The target is a DUF3768 domain-containing protein from Pontibacterium.

Target sequence: MNERTELIRKYNDSFRSRVADPIACQHLIDADLLHIHFTVGIGALTGGGPGYLEILGAVQNAEISEGNDPYGEHDFGAFEHKGAKCYWKFDYYDKLKARGSEDPADLDLTLRVLTIMLASEY

Starting binder sequence: RLVPVYLPITILVASEEEVEEYLRRYADEPGLKREAAERTVRRLRARGYRSASPDDIPGRAFGARDPRGRPLVIVFLPLEVPD

Co-folded model of the target and the binder:
């Protein structure tokens, strides 16, 4: 695994470890480092409102299986929540969210979008 | 003591009908403080999102469109944090 991939992995792990902490998560969003997206299926699964916070806790604590991480970036994972199989995924955009980031290892160039979805929605 | 913080999240909807469903779900929630709504709207507009004015957010949700015109809903989750 090269140094660029290790840095991307470090940032993805760092961001994911903070998503269930309201203060830390808000700082990432306010700094243009992170957006959080939920599909409608996650809304139905969680009941909305406080349920979104519960599933963010599951994402923060989810383990990454080797079969779902072939490039070692820790940008995708599977987990189970309330009996349903779910996925979480980082995508890397430029700051205008117009195209992919030129360098996901550079936080000044990158907006990370974390999307949580049902496995059936993937 | 604990004070409220409003965390903006995005709901990926497939249609205008789903936008209206989510706006109805949050219509009876207390509205955002004006400062928080203005901050969020400024950020979205800078990224090319189109959204309602902060004054037109009747609850903790509003409809928006991304730069490619896709519909979405922004929901502000109330969280309680130490002062």
């Amino acid at each position: 695994m090269n140094e660029r991939t290790e840095l991307i992995r470090k940032y993805n792990d760092s961001f994911r470890s903070r998503v269930a902490d309201p203060i830390a998560c808000q700082h990432l969003i306010d700094a243009d480092l992170l957006h959080i997206h939920f599909t409608v299926g996650i809304g139905a699964l969680t009941g909305g409102g406080p349920g979104y916070l519960e599933i963010l806790g599951a994402v923060q604590n989810a383990e990454i299986s080797e079969g779902n991480d072939p490039y070692g970036e820790h940008d995708f994972g599977a987990f189970e929540h309330k009996g349903a199989k779910c996925y979480w995924k980082f995508d890397y955009y430029d700051k205008l969210k117009a195209r992919g980031s030129e360098d996901p290892a550079d936080l000044d160039l990158t907006l990370r979008v974390l999307t949580i979805m049902l496995a059936s929605e993937y | 003591r604990l004070v409220p913080v409003y965390l903006p999240i995005t709901i990926l909807v497939a249609s205008e009908e789903e936008v209206e469903e989510y706006l109805r779900r949050y219509a009876d929630e207390p509205g955002l403080k004006r400062e928080a709504a203005e901050r969020t709207v400024r950020r979205l507009r800078a990224r090319g999102y189109r959204s309602a004015s902060p004054d037109d957010i009747p609850g903790r949700a509003f409809g928006a469109r991304d730069p490619r015109g896709r519909p979405l809903v922004i929901v502000f989750l109330p969280l309680e944090v130490p002062d």

All structures and binding effects here are model predictions, and experiments might show something different.

The first variant changes the binder's Arg43 to Gln, and predicted binding stays about level. Arg43, in the second helix, forms a salt bridge with the target's Asp30, while the neutral Gln only grazes Asp30 and Ile29. Meanwhile the binder's Arg47 gains contacts with the target's Lys95 backbone and Leu111. The salt bridge seems dispensable, or else compensated, and the starting design remains the running best.

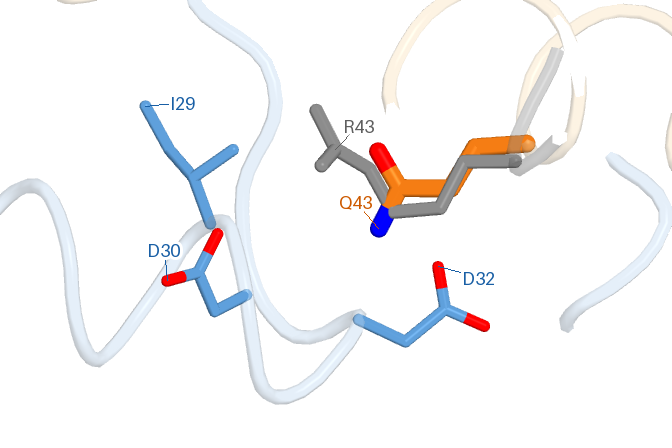
Arg43 to Gln near the target's Ile29, Asp30 and Asp32, with the old side chain gray, the new one orange and target residues blue. Only one of the repeated predictions is pictured each time, with dashes for its possible hydrogen bonds; some don't hold up in repeat predictions, and the text doesn't count them.

With Leu7 to Val, the modelled interface deteriorates. Leu7, on the binder's first strand, rests against the target's Cys25, Gln26 and Ile29, and with Val the binder can no longer be placed reliably. Val is also hydrophobic but a carbon shorter, so this helical patch may need Leu's reach.

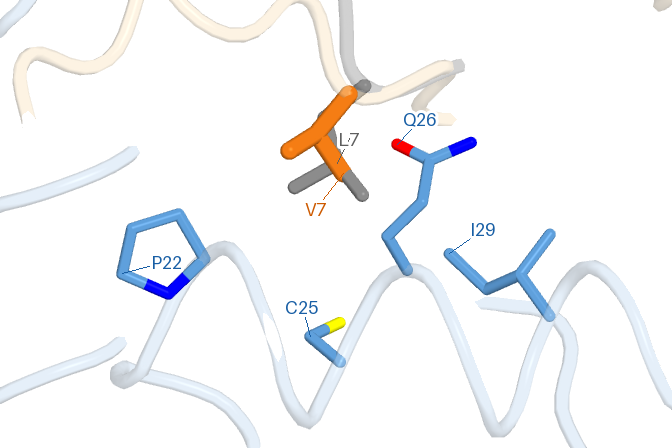
Leu7 to Val beside the target's Pro22, Cys25, Gln26 and Ile29.

Changing Leu77 to Val gives a poorer predicted binder. From the third strand, Leu77 covers the target's Gly49, Tyr52 and Leu53. The variant's position on the target is uncertain, but a shorter side chain would plausibly leave this nonpolar surface less well covered.

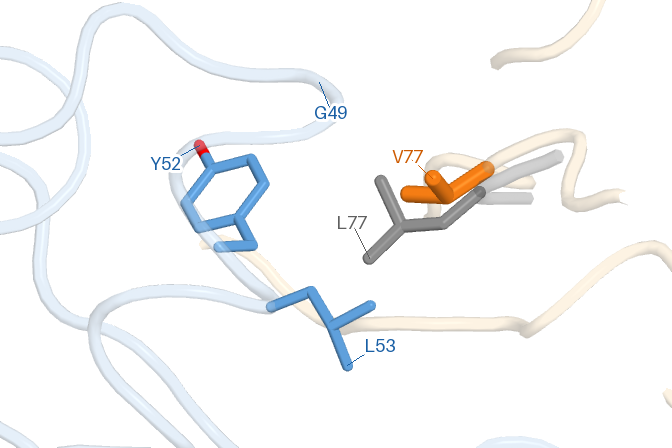
Leu77 to Val near the target's Gly49, Tyr52 and Leu53.

The next variant combines Arg43 to Glu, Tyr49 to Val and Val81 to Ser, and scores below the running best. No dependable binding mode emerges. Glu would bring negative charge toward the target's Asp30, Val cannot make Tyr49's hydrogen bond to the target's Lys97, and Ser is a polar substitute for Val81 against the target's Pro22 and Ile23. Any of these could contribute.

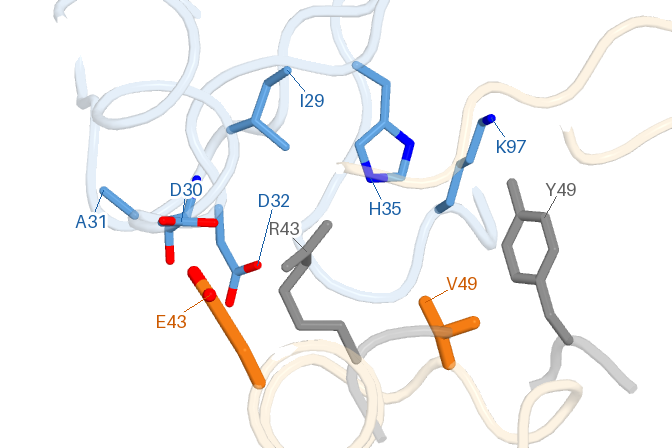
Tyr49 to Val and Arg43 to Glu, overlaid on the earlier design's pose, near the target's Asp30, Asp32, His35 and Lys97.

Tyr6 to Val is predicted to diminish binding. Tyr6, on the first strand, only brushes the target's Gln26, yet the Val variant has no well-defined placement. So faint a contact does not explain the result.

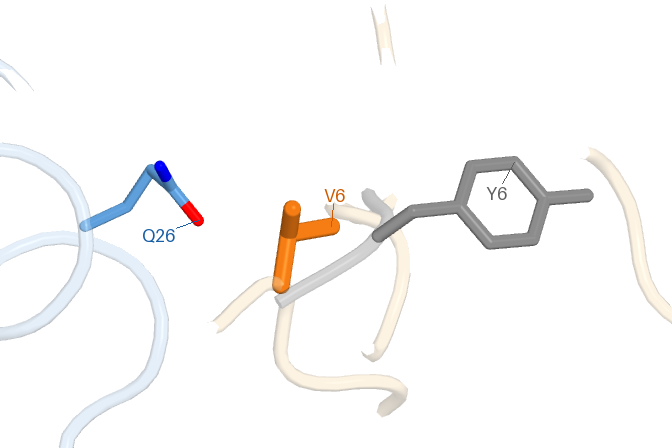
Tyr6 to Val beside the target's Gln26.

With Leu79 to Phe, the modelled interface improves. Both side chains lie against the target's Pro22 and Leu53 from the third strand, and the broader aromatic ring probably fills that space more fully. The gain comes even though the binder's Leu77 loses touch with the target's Gly49, and Val81 with the target's Pro22. Phe79 is carried forward in the new running best.

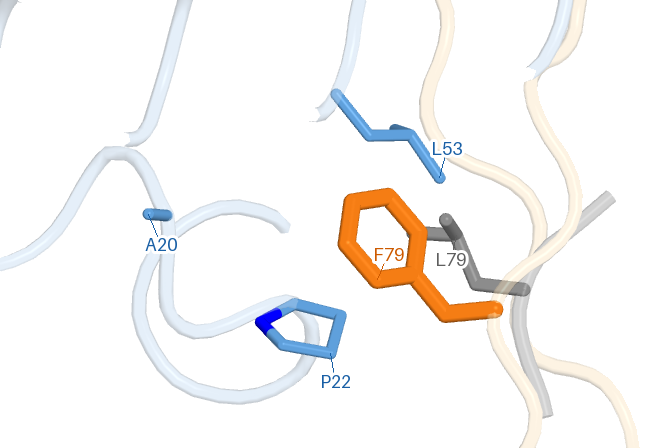
Leu79 to Phe among the target's Ala20, Pro22 and Leu53.

The variant with Ile11 to Val scores below this running best. Ile11, on the first strand, nestles against the target's Phe38 and Tyr52, and with Val the complex becomes uncertain. Val keeps the branched shape that suits a strand, which suggests that the missing methyl group matters against these aromatic rings.

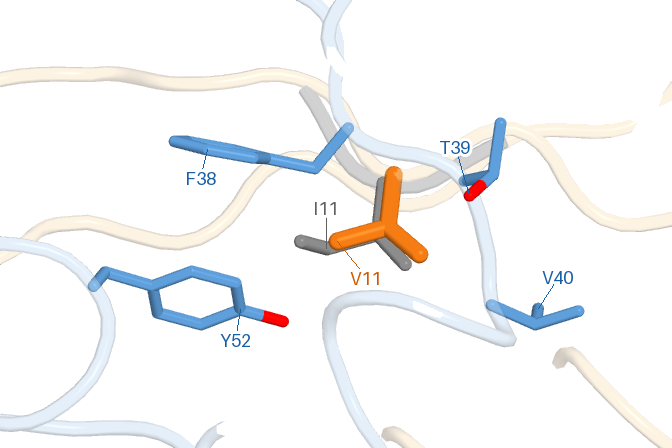
Ile11 to Val near the target's Phe38, Thr39, Val40 and Tyr52.

Glu18 to Asn also yields a poorer predicted binder. Glu18, in the first helix, skims the target's Val40, while Asn makes no lasting contact. The binder's Val81 regains the target's Pro22, but its Tyr26 loses a hydrogen bond to the target's Gly49 backbone. Asn favors helices less than Glu does, so a disturbed helix is one possible cause.

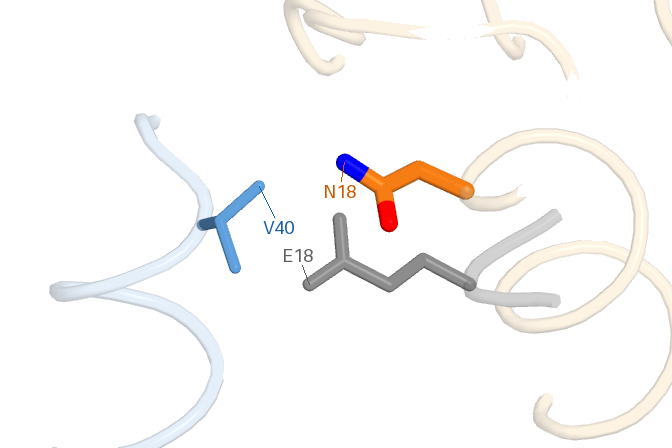
Glu18 to Asn near the target's Val40.

Together, Val5 to Ser, Leu7 to His and Ile9 to Ser are predicted to diminish binding sharply. In the running best, Val5 meets the target's Gln26, Leu7 its Cys25, Gln26 and Ile29, and Ile9 its Ile36, Phe38 and Tyr52. These alternating positions form a hydrophobic face of the first strand. Making them all polar likely undoes that face, though the variant cannot be placed reliably and the individual effects are unknown.

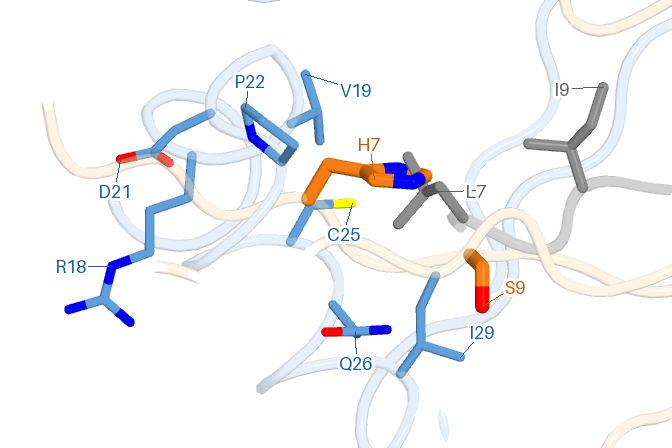
Leu7 to His and Ile9 to Ser, overlaid on the earlier design's pose, near the target's Pro22, Cys25, Gln26 and Ile29.

A variant carrying Leu7 to Phe, Thr10 to Leu and Ile11 to Leu scores far below the running best and has no clear binding mode. Besides the packing of Leu7 and Ile11, the edits touch Thr10, which lies against the target's His37 and forms backbone hydrogen bonds with its Ile36 and Phe38. Those bonds pair a binder strand with a target strand. Thr and Ile favor strands more than Leu does, so the pairing may suffer, but no edit is isolated here.

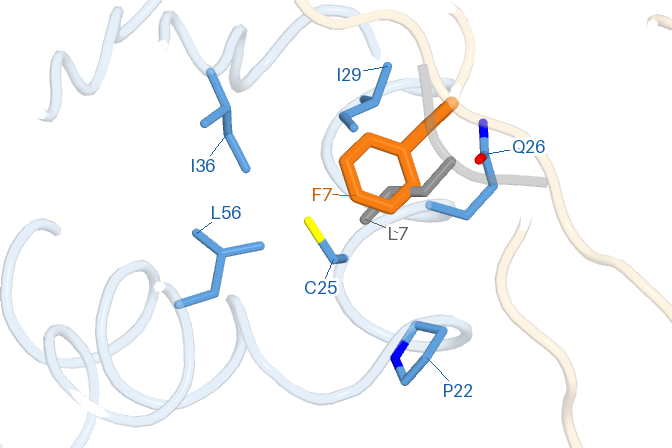
Leu7 to Phe, one of this variant's edits, near the target's Pro22, Cys25, Gln26, Ile29, Ile36 and Leu56.

With Tyr26 to Ala, the modelled interface deteriorates. From the binder's first helix, Tyr26 hydrogen-bonds to the backbone of the target's Gly49, whereas Ala has no persistent contact. The edit removes both the hydroxyl and the ring, so it cannot tell us which matters.

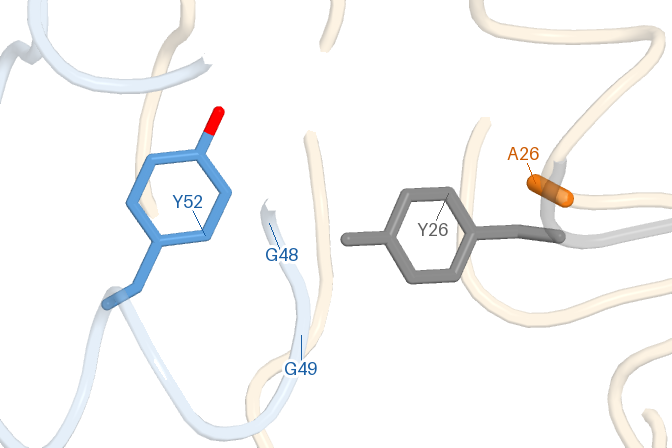
Tyr26 to Ala near the target's Gly48, Gly49 and Tyr52.

Leu7 to Phe on its own makes a far poorer predicted binder, so this edit alone could account for the large drop in the earlier combination. Leu's fit against the target's Cys25, Gln26 and Ile29 gives way to an uncertain complex. Since the smaller Val also loses ground, this site appears selective for size and shape, unlike the roomier one at binder position 79.

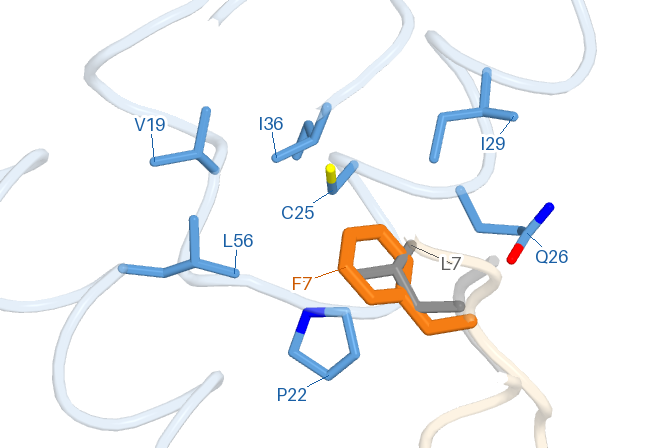
Leu7 to Phe among the target's Val19, Pro22, Cys25, Gln26, Ile29, Ile36 and Leu56.

Changing the binder's Tyr22 to Pro is predicted to diminish binding. Tyr22 leans on the target's Val40, and Pro loses that contact, although the binder's Leu12 gains a backbone hydrogen bond to Val40. Pro lacks the amide hydrogen needed within a helix, so distortion of the first helix is a likely cost.

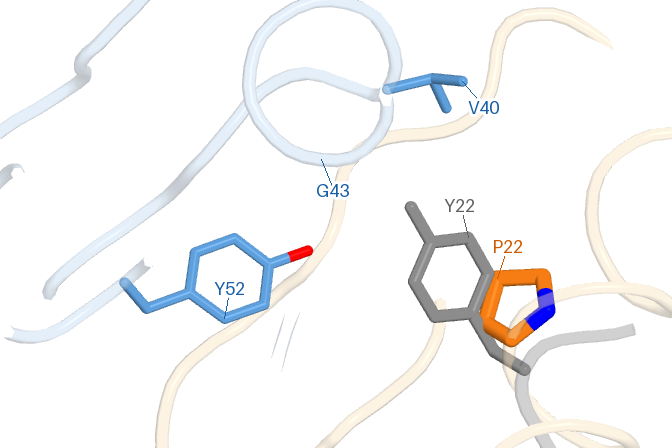
The binder's Tyr22 to Pro near the target's Val40, Gly43 and Tyr52.

When Ile9 to Leu, Thr10 to Asn and Leu12 to Lys are combined, the modelled interface deteriorates severely. All lie along the strand pairing: Ile9 sits against the target's Ile36, Phe38 and Tyr52, while Thr10 and Leu12 flank its His37 and make backbone hydrogen bonds. The new contacts cannot be determined. Weaker strand preference and altered packing are both plausible, with no way to single out an edit.

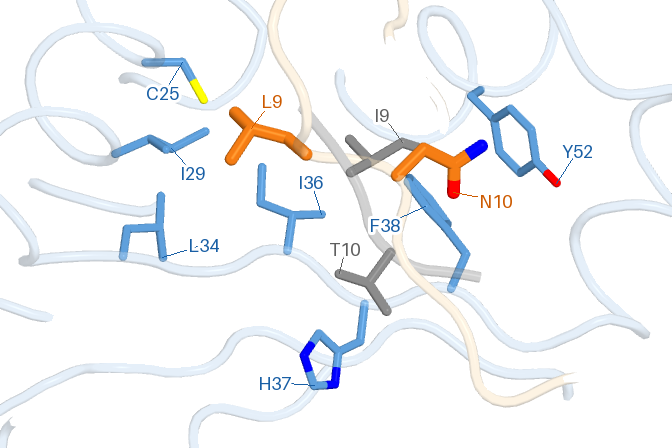
Ile9 to Leu and Thr10 to Asn, overlaid on the earlier design's pose, near the target's Ile36, His37, Phe38 and Tyr52.

Ala14 to Arg is predicted to boost binding greatly. Ala14, in the loop after the first strand, makes no lasting contact, whereas Arg reaches the target's Val40. No salt bridge appears, so Arg's long aliphatic stem may be acting as a nonpolar cover, although this contact may not explain the whole gain. Arg14 joins Phe79 in the running best.

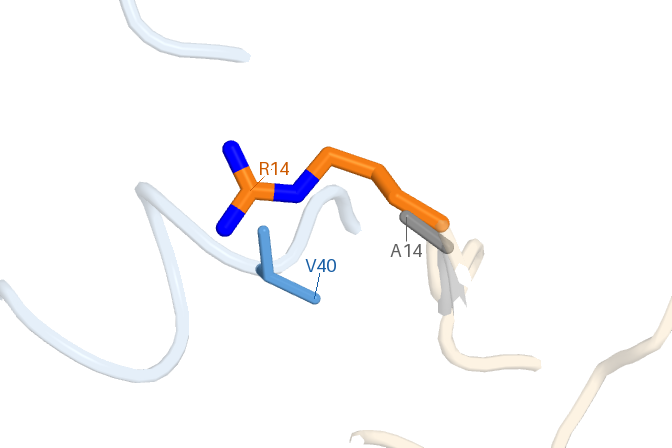
Ala14 to Arg beside the target's Val40.

The variant with Tyr26 to Phe, Arg34 to Ala and Pro78 to Arg is a better predicted binder, and all three edits are carried forward. Phe26 gives up the hydrogen bond to the target's Gly49 and lightly touches Gly49 and Tyr52. Position 34 stays clear of the target, and Arg78 loses Pro's faint contact with its Leu53.

Elsewhere, the binder's Val5, Glu18 and Arg25 gain contacts with the target's Pro22, Val40 and Gly43 backbone, respectively, while Ile9, Arg43 and Leu77 lose packing against its Tyr52, Asp30 and Leu53. No single edit can take the credit, but comparison with Ala26 suggests that the ring matters more than the hydroxyl.

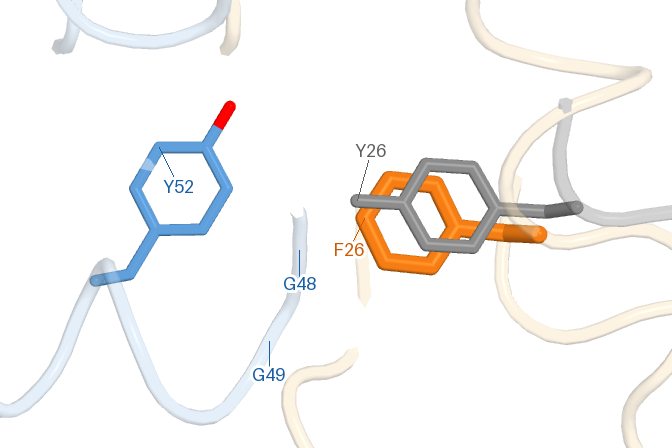
Tyr26 to Phe, one of this variant's edits, near the target's Gly48, Gly49 and Tyr52.

The binder's Tyr22 to Glu leaves predicted binding essentially unchanged, and the edit is not kept. Glu only grazes the target's Val40, where Tyr rested, and Tyr52. The binder's Leu12 gains a backbone hydrogen bond to Val40, while Arg25 loses its bond to the target's Gly43. Tolerance of the helix-friendly Glu supports a backbone explanation for the Pro result, although the running best has changed in between.

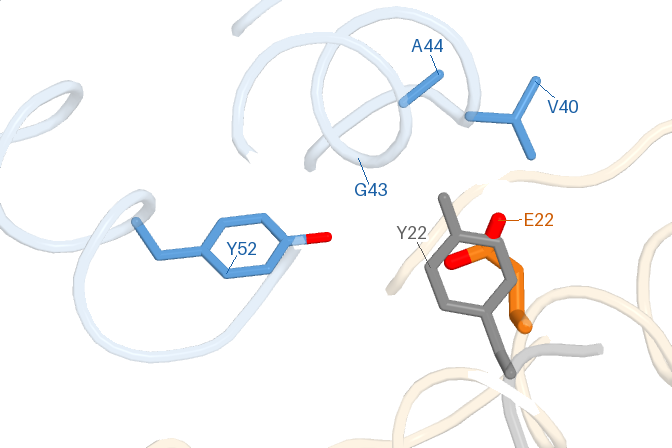
The binder's Tyr22 to Glu near the target's Val40, Gly43, Ala44 and Tyr52.

Arg47 to Gln scores below the running best. From the second helix, Arg47 forms a salt bridge with the target's Asp32, hydrogen-bonds to its His35 and Lys95 backbone, and lies against Leu96. Gln keeps the Lys95 and Leu96 contacts and adds Lys97, but loses Asp32 and His35. The binder's Arg43 also loses a hydrogen bond to the target's Asp30 backbone. Arg's charge and reach both appear useful here.

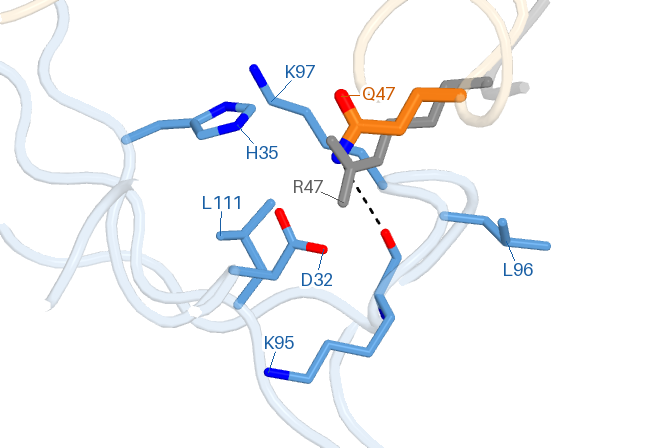
Arg47 to Gln among the target's Asp32, His35, Lys95, Leu96, Lys97 and Leu111.

The best design overall carries Ala14 to Arg, Tyr26 to Phe, Arg34 to Ala, Pro78 to Arg and Leu79 to Phe. It is a far better predicted binder than the start, and its interface is modelled with confidence.

Final binder sequence: RLVPVYLPITILVRSEEEVEEYLRRFADEPGLKAEAAERTVRRLRARGYRSASPDDIPGRAFGARDPRGRPLVIVFLRFEVPD

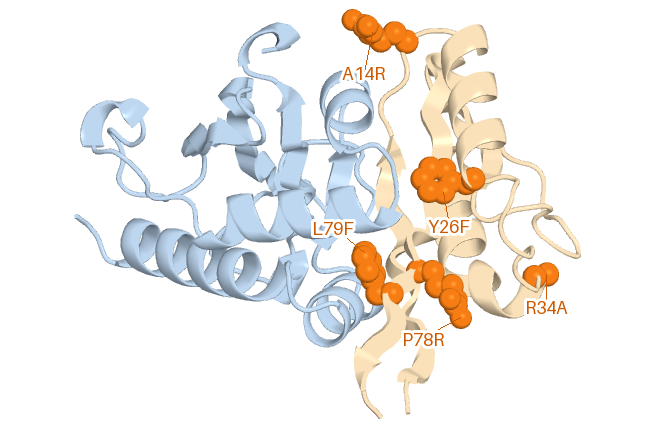
The final complex, with the target pale blue, the binder pale orange and side chains that differ from the start as orange spheres.

For this target, the predictions favor a binder strand that pairs with the target's Ile36 to Phe38 through the backbones of Thr10 and Leu12, with closely fitted hydrophobic side chains alongside: Leu7 against the target's Cys25 and Gln26, Ile9 against its Ile36 and Phe38, and Ile11 against its Tyr52. On the binder's third strand, they favor Leu77 at the target's Tyr52 and the larger Phe79 at its Pro22 and Leu53. Around this core, they favor the long Arg14 over the target's Val40, an aromatic ring at binder position 26, and the positive Arg47 beside the target's Asp32 and His35.

Binder positions 22 and 43 appear more forgiving, accepting Glu and Gln respectively. The predictions argue against shortening Tyr6, Leu7, Ile11, Glu18 or Leu77, enlarging Leu7, making the first strand's hydrophobic face polar, putting Pro in the first helix, and neutralizing Arg47.